A histidine on a loop is the only aromatic residue in the binding site examined here, on a DUF317 domain-containing protein from Halovenus. Its partner is a 72-residue helical minibinder. None of these binders was made or tested; all structures and binding effects are predictions.

Target sequence: MSTHSTENAGAARLPDVVPFELTHATQLSWELGTRVVDDEEATVHSSWEHGTTAWTLTIHDVTSNTVVFCLRTPVDRERFYGATNGEAESALDALGEDASWQRTN

Starting binder: SKLKEKIEKLIRQIKEIIEEKADDIDEDLLNSAYAAYYLLSKIVEKSDDLSEDEKEELIESLKDFKEFLEEQ

Predicted structure:
């Protein structure tokens, strides 16, 4: 399913179920986000699912210094956020400490 | 093309945020801007939807963007 979103630089607005913030992340439109994560050189670092909702989160390694978060809503919409490796490390710590999120890979 | 316009718009948005912060820019904001630079550079390199002329223009725009970030 294709969804259209506008690119947005600045603070990311994440749902309350997500246990971390992306203060300076760049939200990518679906068109830009899918191109980045479907690239042959990109790899999935980790996939996570929320235990009591249908939210899922995939973290993609894209460059040596950059990741893309793909947050999938319960109605199957994808939101893409570009971020640094440092933000990814913080997100992983928060996810690992939150009993509601489980790694699926 | 539509892809070129999206890329240029994002570069402009990031530059505007950085310029508004002026002397108050922090390292996290600058690192996020570099992350966007690297992601956009990869899209331009790999895209089949950009003509060679569009790629050349975007490469120059990204070079200017990187130089802008290096001045901060």
């Amino acid at each position: 399913m294709s969804t259209h979103s506008t690119e947005n630089a600045g603070a990311a607005r994440l749902p309350d179920v997500v246990p971390f913030e992306l203060t300076h992340a760049t939200q990518l439109s679906w068109e830009l986000g899918t191109r980045v994560v479907d690239d042959e050189e990109a790899t999935v670092h980790s996939s996570w699912e929320h235990g009591t909702t249908a939210w899922t989160l995939t973290i993609h390694d894209v460059t040596s210094n950059t990741v893309v978060f793909c947050l999938r809503t319960p109605v199957d919409r994808e939101r893409f956020y570009g971020a640094t490796n440092g933000e990814a490390e913080s997100a992983l710590d928060a996810l690992g400490e939150d009993a509601s999120w489980q790694r699926t890979n | 093309s539509k892809l070129k316009e999206k890329i240029e718009k994002l570069i402009r948005q990031i530059k505007e945020i950085i310029e508004e912060k002026a002397d108050d820019i922090d390292e996290d904001l600058l690192n996020s801007a570099y992350a966007a630079y690297y992601l956009l550079s990869k899209i331009v390199e790999k895209s089949d939807d950009l003509s060679e002329d569009e790629k050349e223009e975007l490469i120059e725009s990204l070079k200017d963007f990187k130089e802008f970030l290096e001045e901060q």

At the start, the binder's first helix lies against target Thr26, Glu31, Leu32 and Arg35. Its second helix runs from target His24, across a strand surface bearing Val62, Thr66 and Val68, to Glu41. Each variant carries substitutions in the binder and is compared with the baseline, the best design so far.

What is the expected affinity change for the A36H variant?

Result: An increase, and this becomes the baseline. On the binder's second helix, Ala36 only grazes target Thr26. Histidine packs against target Thr26 and Gly82 and hydrogen bonds to the Gly82 backbone. Glycine has no side chain to shield its backbone, which probably suits a larger polar partner. Other contacts shift too, with binder Leu39 leaving target Val62 and Val68.

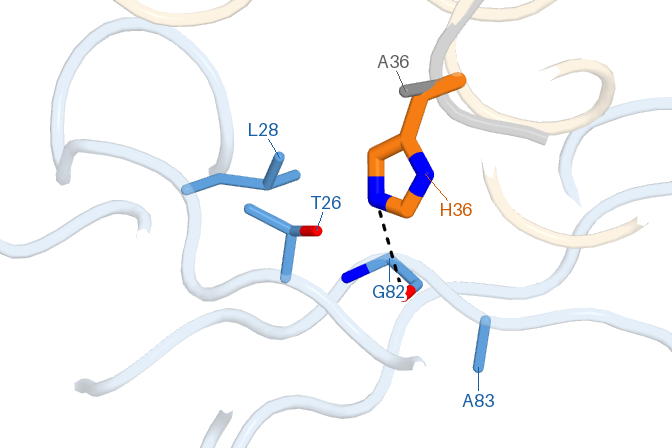
A36H near target Thr26 and Gly82, with the old side chain gray, the new one orange and target residues blue. Here and below, any dashes link polar atoms that lie close in one sampled model; some don't hold up in repeat predictions, and the text doesn't count them.

Is L3R/Q13R/I17F/K42I predicted to hurt binding to the target?

Result: Yes, badly, and no reliable complex emerges. In the baseline, binder Leu3 rests on target Arg35, while binder Lys42 forms salt bridges with target Asp39 and Glu41. Binder Gln13 and Ile17 make little or no contact. Like charges near Arg35 or the lost salt bridges could be responsible, but the substitutions cannot be separated.

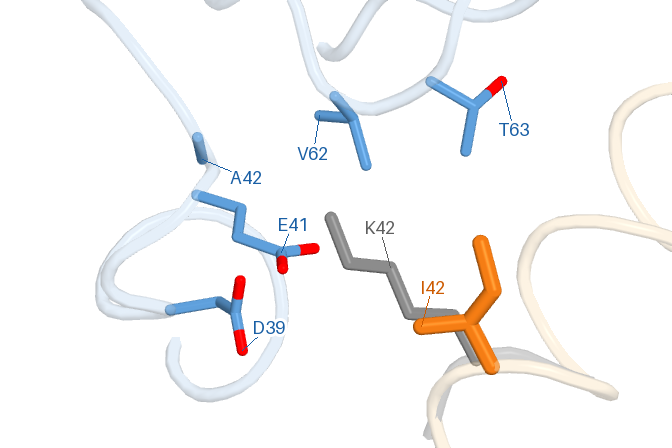
K42I, overlaid on the baseline's pose, near target Asp39, Glu41 and Val62.

Does S47A leave the binder's predicted affinity intact?

Result: No, it drops sharply, and the model cannot place the binder with confidence. Ser47 sits in a binder loop and has no consistent contact with the target, so contacts do not explain this. Its hydroxyl may help shape the binder itself.

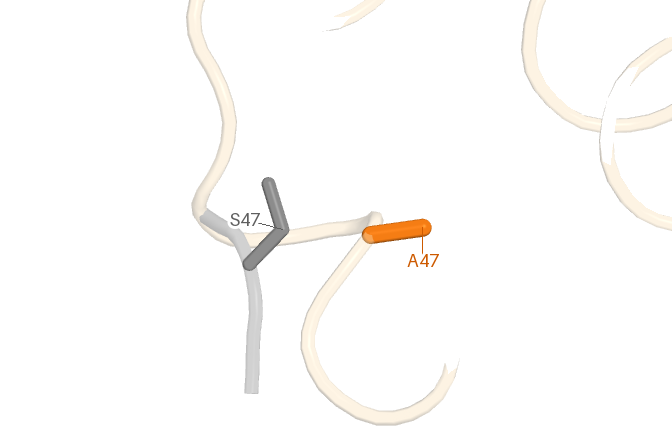
S47A, with no target residue close enough to be drawn.

Does L10K/N31A/L39I/D49E improve or worsen modelled binding?

Result: It improves it, and all four substitutions carry forward. On the binder's first helix, Leu10 packs on target Thr26, whereas Lys10 hydrogen bonds to the target's Gln27 backbone and lies along Leu28. Binder Ile39 keeps leucine's contacts with target Val36 and Thr66 and adds Val68, plausibly a better hydrophobic fit. Binder Glu49 preserves the salt bridge to target Arg35, and position 31 still only brushes target Thr84. No single substitution can claim the gain.

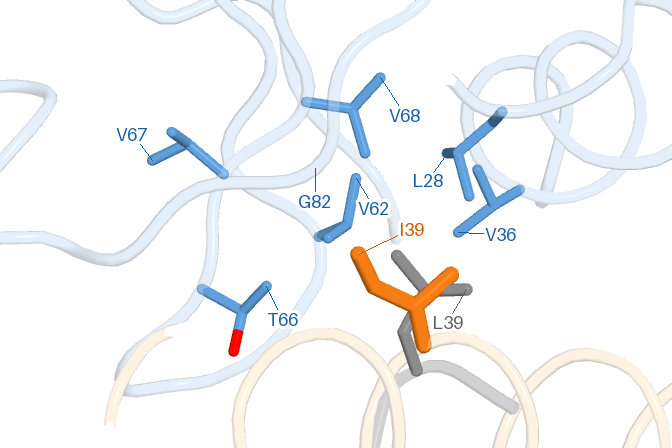
L39I among target Val36, Val62, Thr66 and Val68.

What affinity change is expected for L3R/D26E?

Result: A large decrease, with no dependable binding pose. Binder Asp26, in a loop, hardly reaches target His24, while binder Leu3 packs on target Arg35. Both variants containing L3R fare very poorly, which suggests repulsion between the arginines, although neither tests it alone.

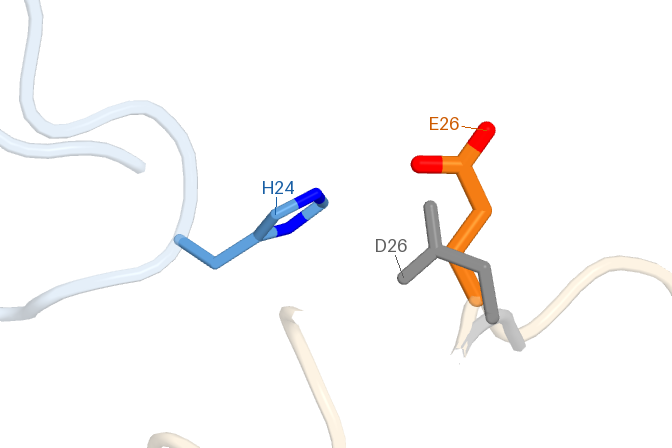
D26E, overlaid on the baseline's pose, beside target His24.

Before Y38E goes on an order sheet, is it predicted to hurt binding?

Result: No, it is predicted to help, and it joins the baseline. Tyr38, on the binder's second helix, packs against target Asn65. Glutamate hydrogen bonds to target Thr63 and Asn65 and packs on Thr66. This patch of hydroxyl and amide groups seems better served by a flexible hydrogen-bond acceptor than by an aromatic ring.

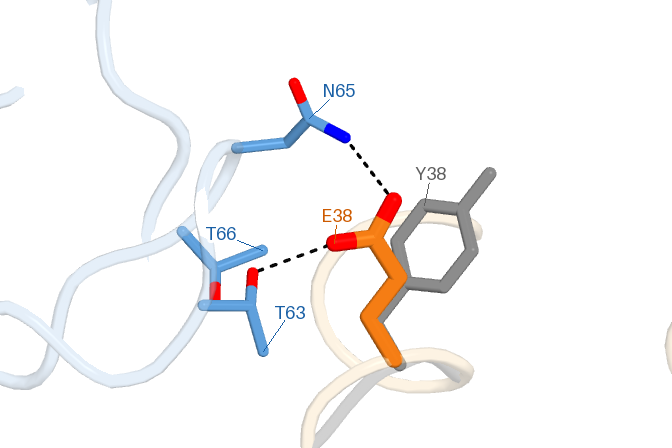
Y38E beside target Thr63, Asn65 and Thr66.

Does E49D leave predicted affinity intact?

Result: Yes, so the baseline keeps Glu49. Either acid in this binder loop forms a salt bridge with target Arg35, so side-chain length appears to matter little. This reversal also suggests that D49E contributed little to the earlier gain.

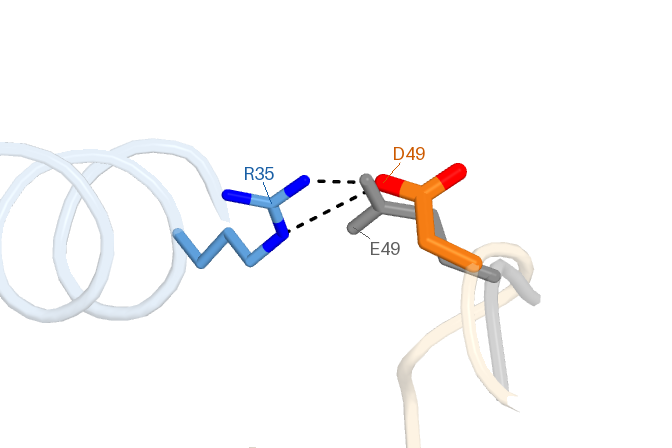
E49D beside target Arg35.

Does E38R/I43M improve or worsen computed binding?

Result: It worsens it greatly. Binder Arg38 loses glutamate's hydrogen bonds to target Thr63 and Asn65 and merely skims that patch. Binder Met43 keeps isoleucine's contact with target Leu32 but loses Val36. Polar and hydrophobic contacts both thin out, and either loss could account for the decline.

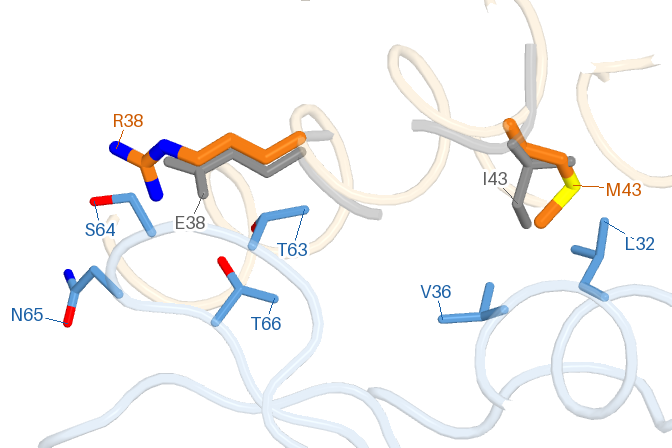
E38R/I43M near target Leu32, Val36, Thr63 and Asn65.

What is the expected affinity change for E38D/L40H?

Result: A steep decrease, and the pose becomes uncertain. Aspartate keeps the charge of binder Glu38 but may be too short to reach target Thr63 and Asn65. Histidine puts a polar ring where binder Leu40 packs on target Leu32. Either explanation is plausible.

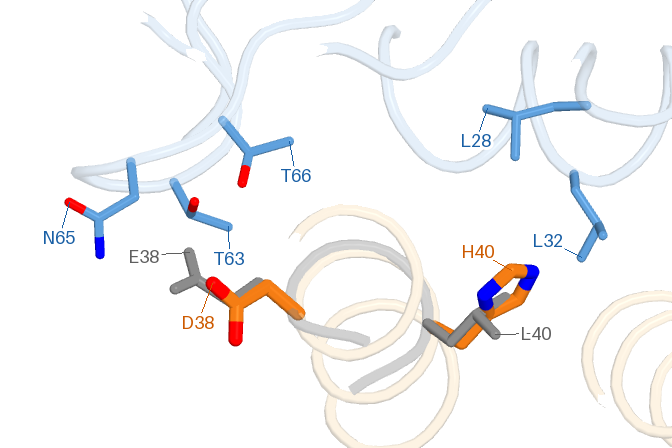
E38D/L40H near target Leu32, Thr63, Asn65 and Thr66.

Is I39A predicted to hurt binding?

Result: Yes, severely, leaving no credible docked structure. Binder Ile39 packs on target Val36, Val68 and Gly82, at the hydrophobic center of the site. Leucine and isoleucine both support a modelled complex, so alanine is probably too small to fill this space.

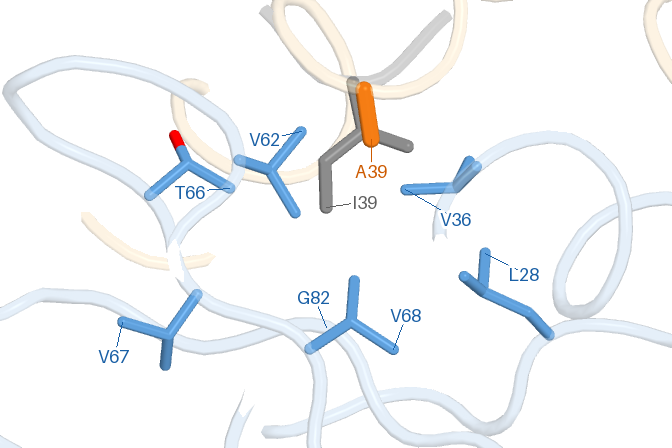
I39A among target Val36, Val68 and Gly82.

Does Q13N/S32P leave modelled affinity intact?

Result: Yes, and the baseline stays. Binder position 13 goes from a glancing contact with target Asn8 to nothing consistent. Binder Ser32 packs on target His24 and hydrogen bonds to its backbone, whereas proline only brushes target Thr23, Thr84 and Glu87. Serine's contacts appear dispensable, and the tolerance is notable because proline often disrupts helices.

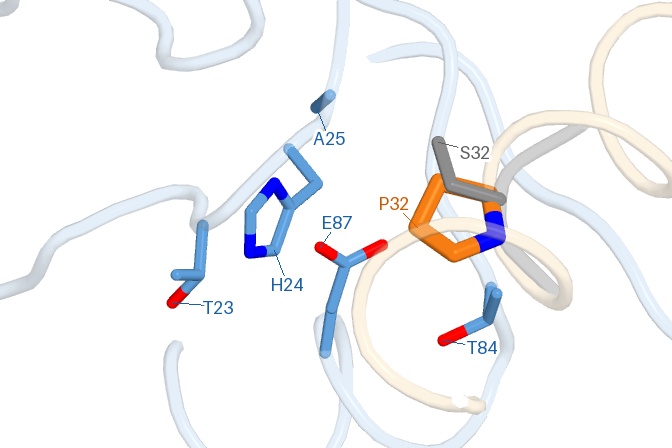
Q13N/S32P at position 32, near target His24, Thr84 and Glu87.

Does L3P/I7A improve or worsen predicted binding?

Result: It worsens it drastically, and no trustworthy pose is found. Binder Leu3 packs on target Arg35, and binder Ile7 lightly touches target Leu32. Proline may distort the start of the first helix, while alanine removes bulk that could support the binder's core. Their effects remain entangled.

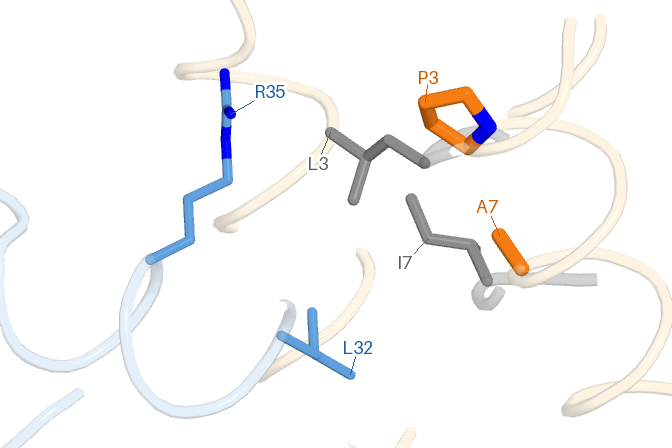
L3P/I7A near target Leu32 and Arg35.

What is the expected affinity change for L29I?

Result: None to speak of, so Leu29 stays. Both side chains, early in the binder's second helix, pack against target His24. That contact seems indifferent to where the side chain branches.

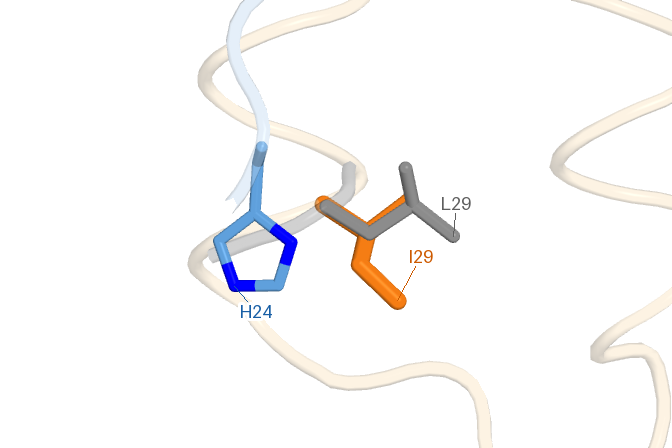
L29I beside target His24.

Is L29A/S32N predicted to hurt binding to the target?

Result: No, predicted binding improves, and both substitutions enter the baseline. Binder Ala29 still packs on target His24. Binder Asn32 also packs there, trading serine's hydrogen bond to the His24 backbone for bonds to target Glu87 and the Gly82 backbone. The longer amide plausibly links these polar groups better, but the smaller residue at 29 may also contribute.

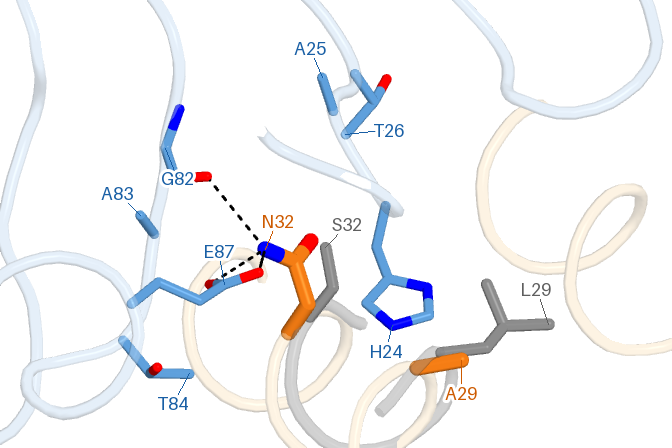
L29A/S32N near target His24, Gly82 and Glu87.

Does I17A leave computed affinity intact?

Result: Yes, and the baseline is unchanged. Neither isoleucine nor alanine at this first-helix position holds a lasting contact with the target, so the interface has little to lose.

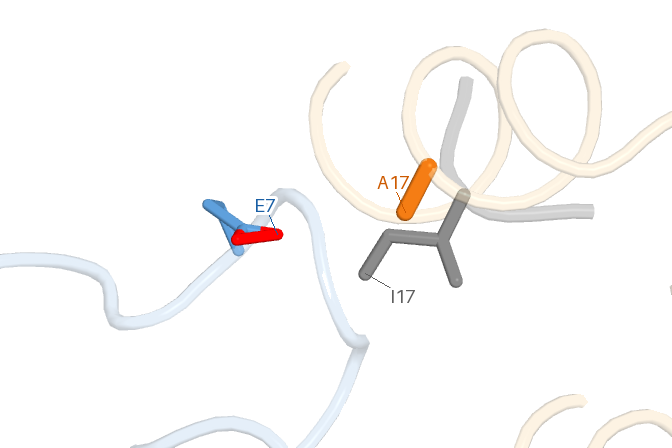
I17A near target Glu7.

Does H36K/K42Y improve or worsen modelled binding?

Result: It worsens it. Binder Lys36 keeps histidine's packing on target Gly82, adds Leu28 and hydrogen bonds to Thr26. Binder Tyr42 gives up lysine's hydrogen bond to the target's Val62 backbone, but packs on Val36 and Val62 and bonds to Asp39. The new contacts do not explain the decline, though removing a positive charge near the target's acidic loop may play a part.

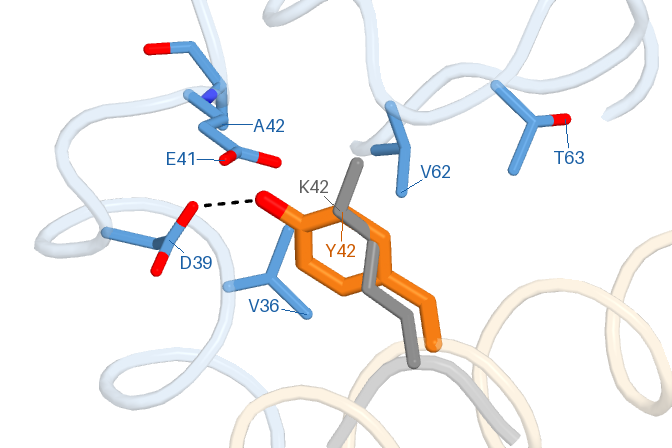
K42Y near target Val36, Asp39, Glu41 and Val62.

What affinity change is expected for A35H/E49Q?

Result: A large decrease, with no convincing bound arrangement. Binder Ala35 fits against target Thr66 and Thr84, where histidine may be too bulky. Glutamine at binder position 49 lacks the charge for a salt bridge with target Arg35. Crowding, the lost charge or both could be the cause.

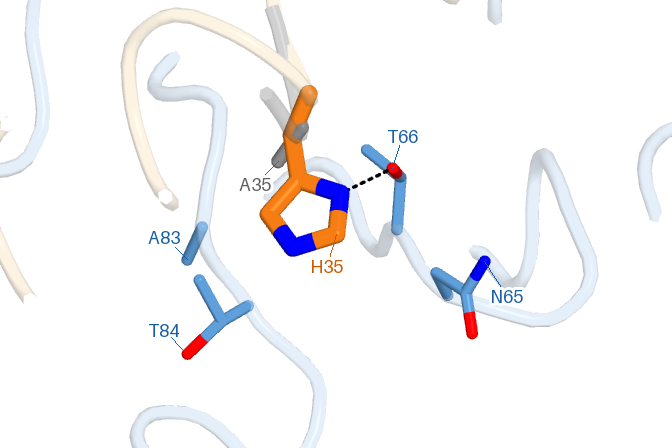
A35H near target Thr66 and Thr84.

Before K46E is ordered, is it predicted to hurt binding?

Result: No, it looks essentially neutral, and Lys46 stays. The binder loses a salt bridge to target Glu41 and gains a negative charge near both Glu41 and Asp39. The contacts alone would suggest a penalty; perhaps water screens these charges.

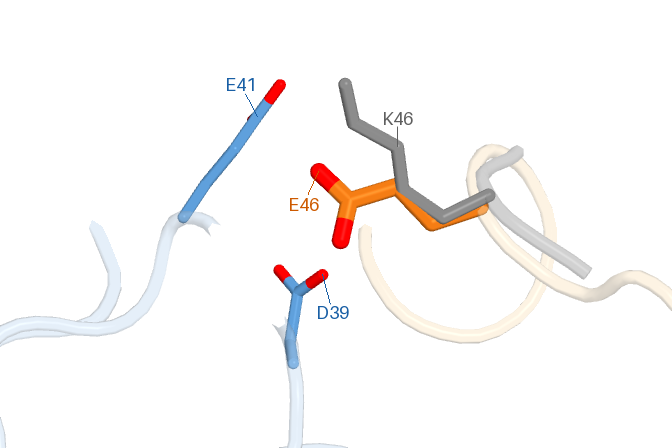
K46E near target Asp39 and Glu41.

Does K9V leave predicted affinity intact?

Result: Yes, and the baseline keeps Lys9. Neither side chain at this position on the binder's first helix engages the target consistently, which fits the lack of effect.

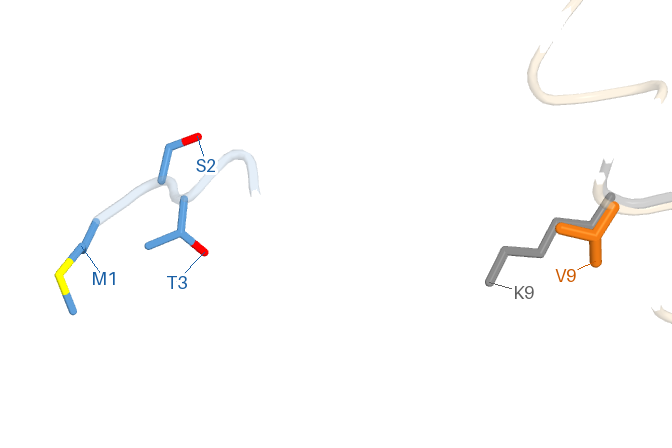
K9V near target Met1, Ser2 and Thr3.

The best design overall carries L10K/L29A/N31A/S32N/A36H/Y38E/L39I/D49E. It is predicted to bind far better than the starting binder, and its interface is modelled with confidence.

Final binder: SKLKEKIEKKIRQIKEIIEEKADDIDEDALANAYAHYEILSKIVEKSDELSEDEKEELIESLKDFKEFLEEQ

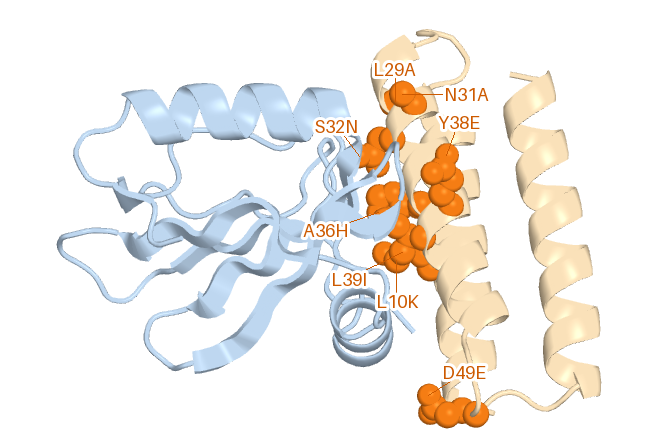
The final complex, with the target pale blue, the binder pale orange and side chains that differ from the start shown as orange spheres.

The predictions favor a hydrophobic center surrounded by well-placed polar groups, carried mainly by the binder's second helix. Single substitutions give the clearest guidance: a bulky aliphatic residue at binder position 39 against target Val68, histidine at 36 against target Gly82, and glutamate at 38 by target Thr63 and Thr66.

Grouped substitutions lend weaker support to binder Asn32 by target Glu87, small residues at 29 and 35, Lys10 along target Thr26 to Leu28, and Lys42 by target Val62. They also favor Leu40 and Ile43 toward target Leu32, with Leu3 and an acid at 49 beside target Arg35. Binder positions 9, 17 and 46 tolerate the substitutions tried.

Avoid alanine at binder position 39, and at 47 despite its lack of steady target contact. Treat arginine or proline at 3, arginine or aspartate at 38, histidine at 35 or 40, and loss of the charge at 42 or 49 with caution, since each appears only alongside other substitutions in variants predicted to bind worse.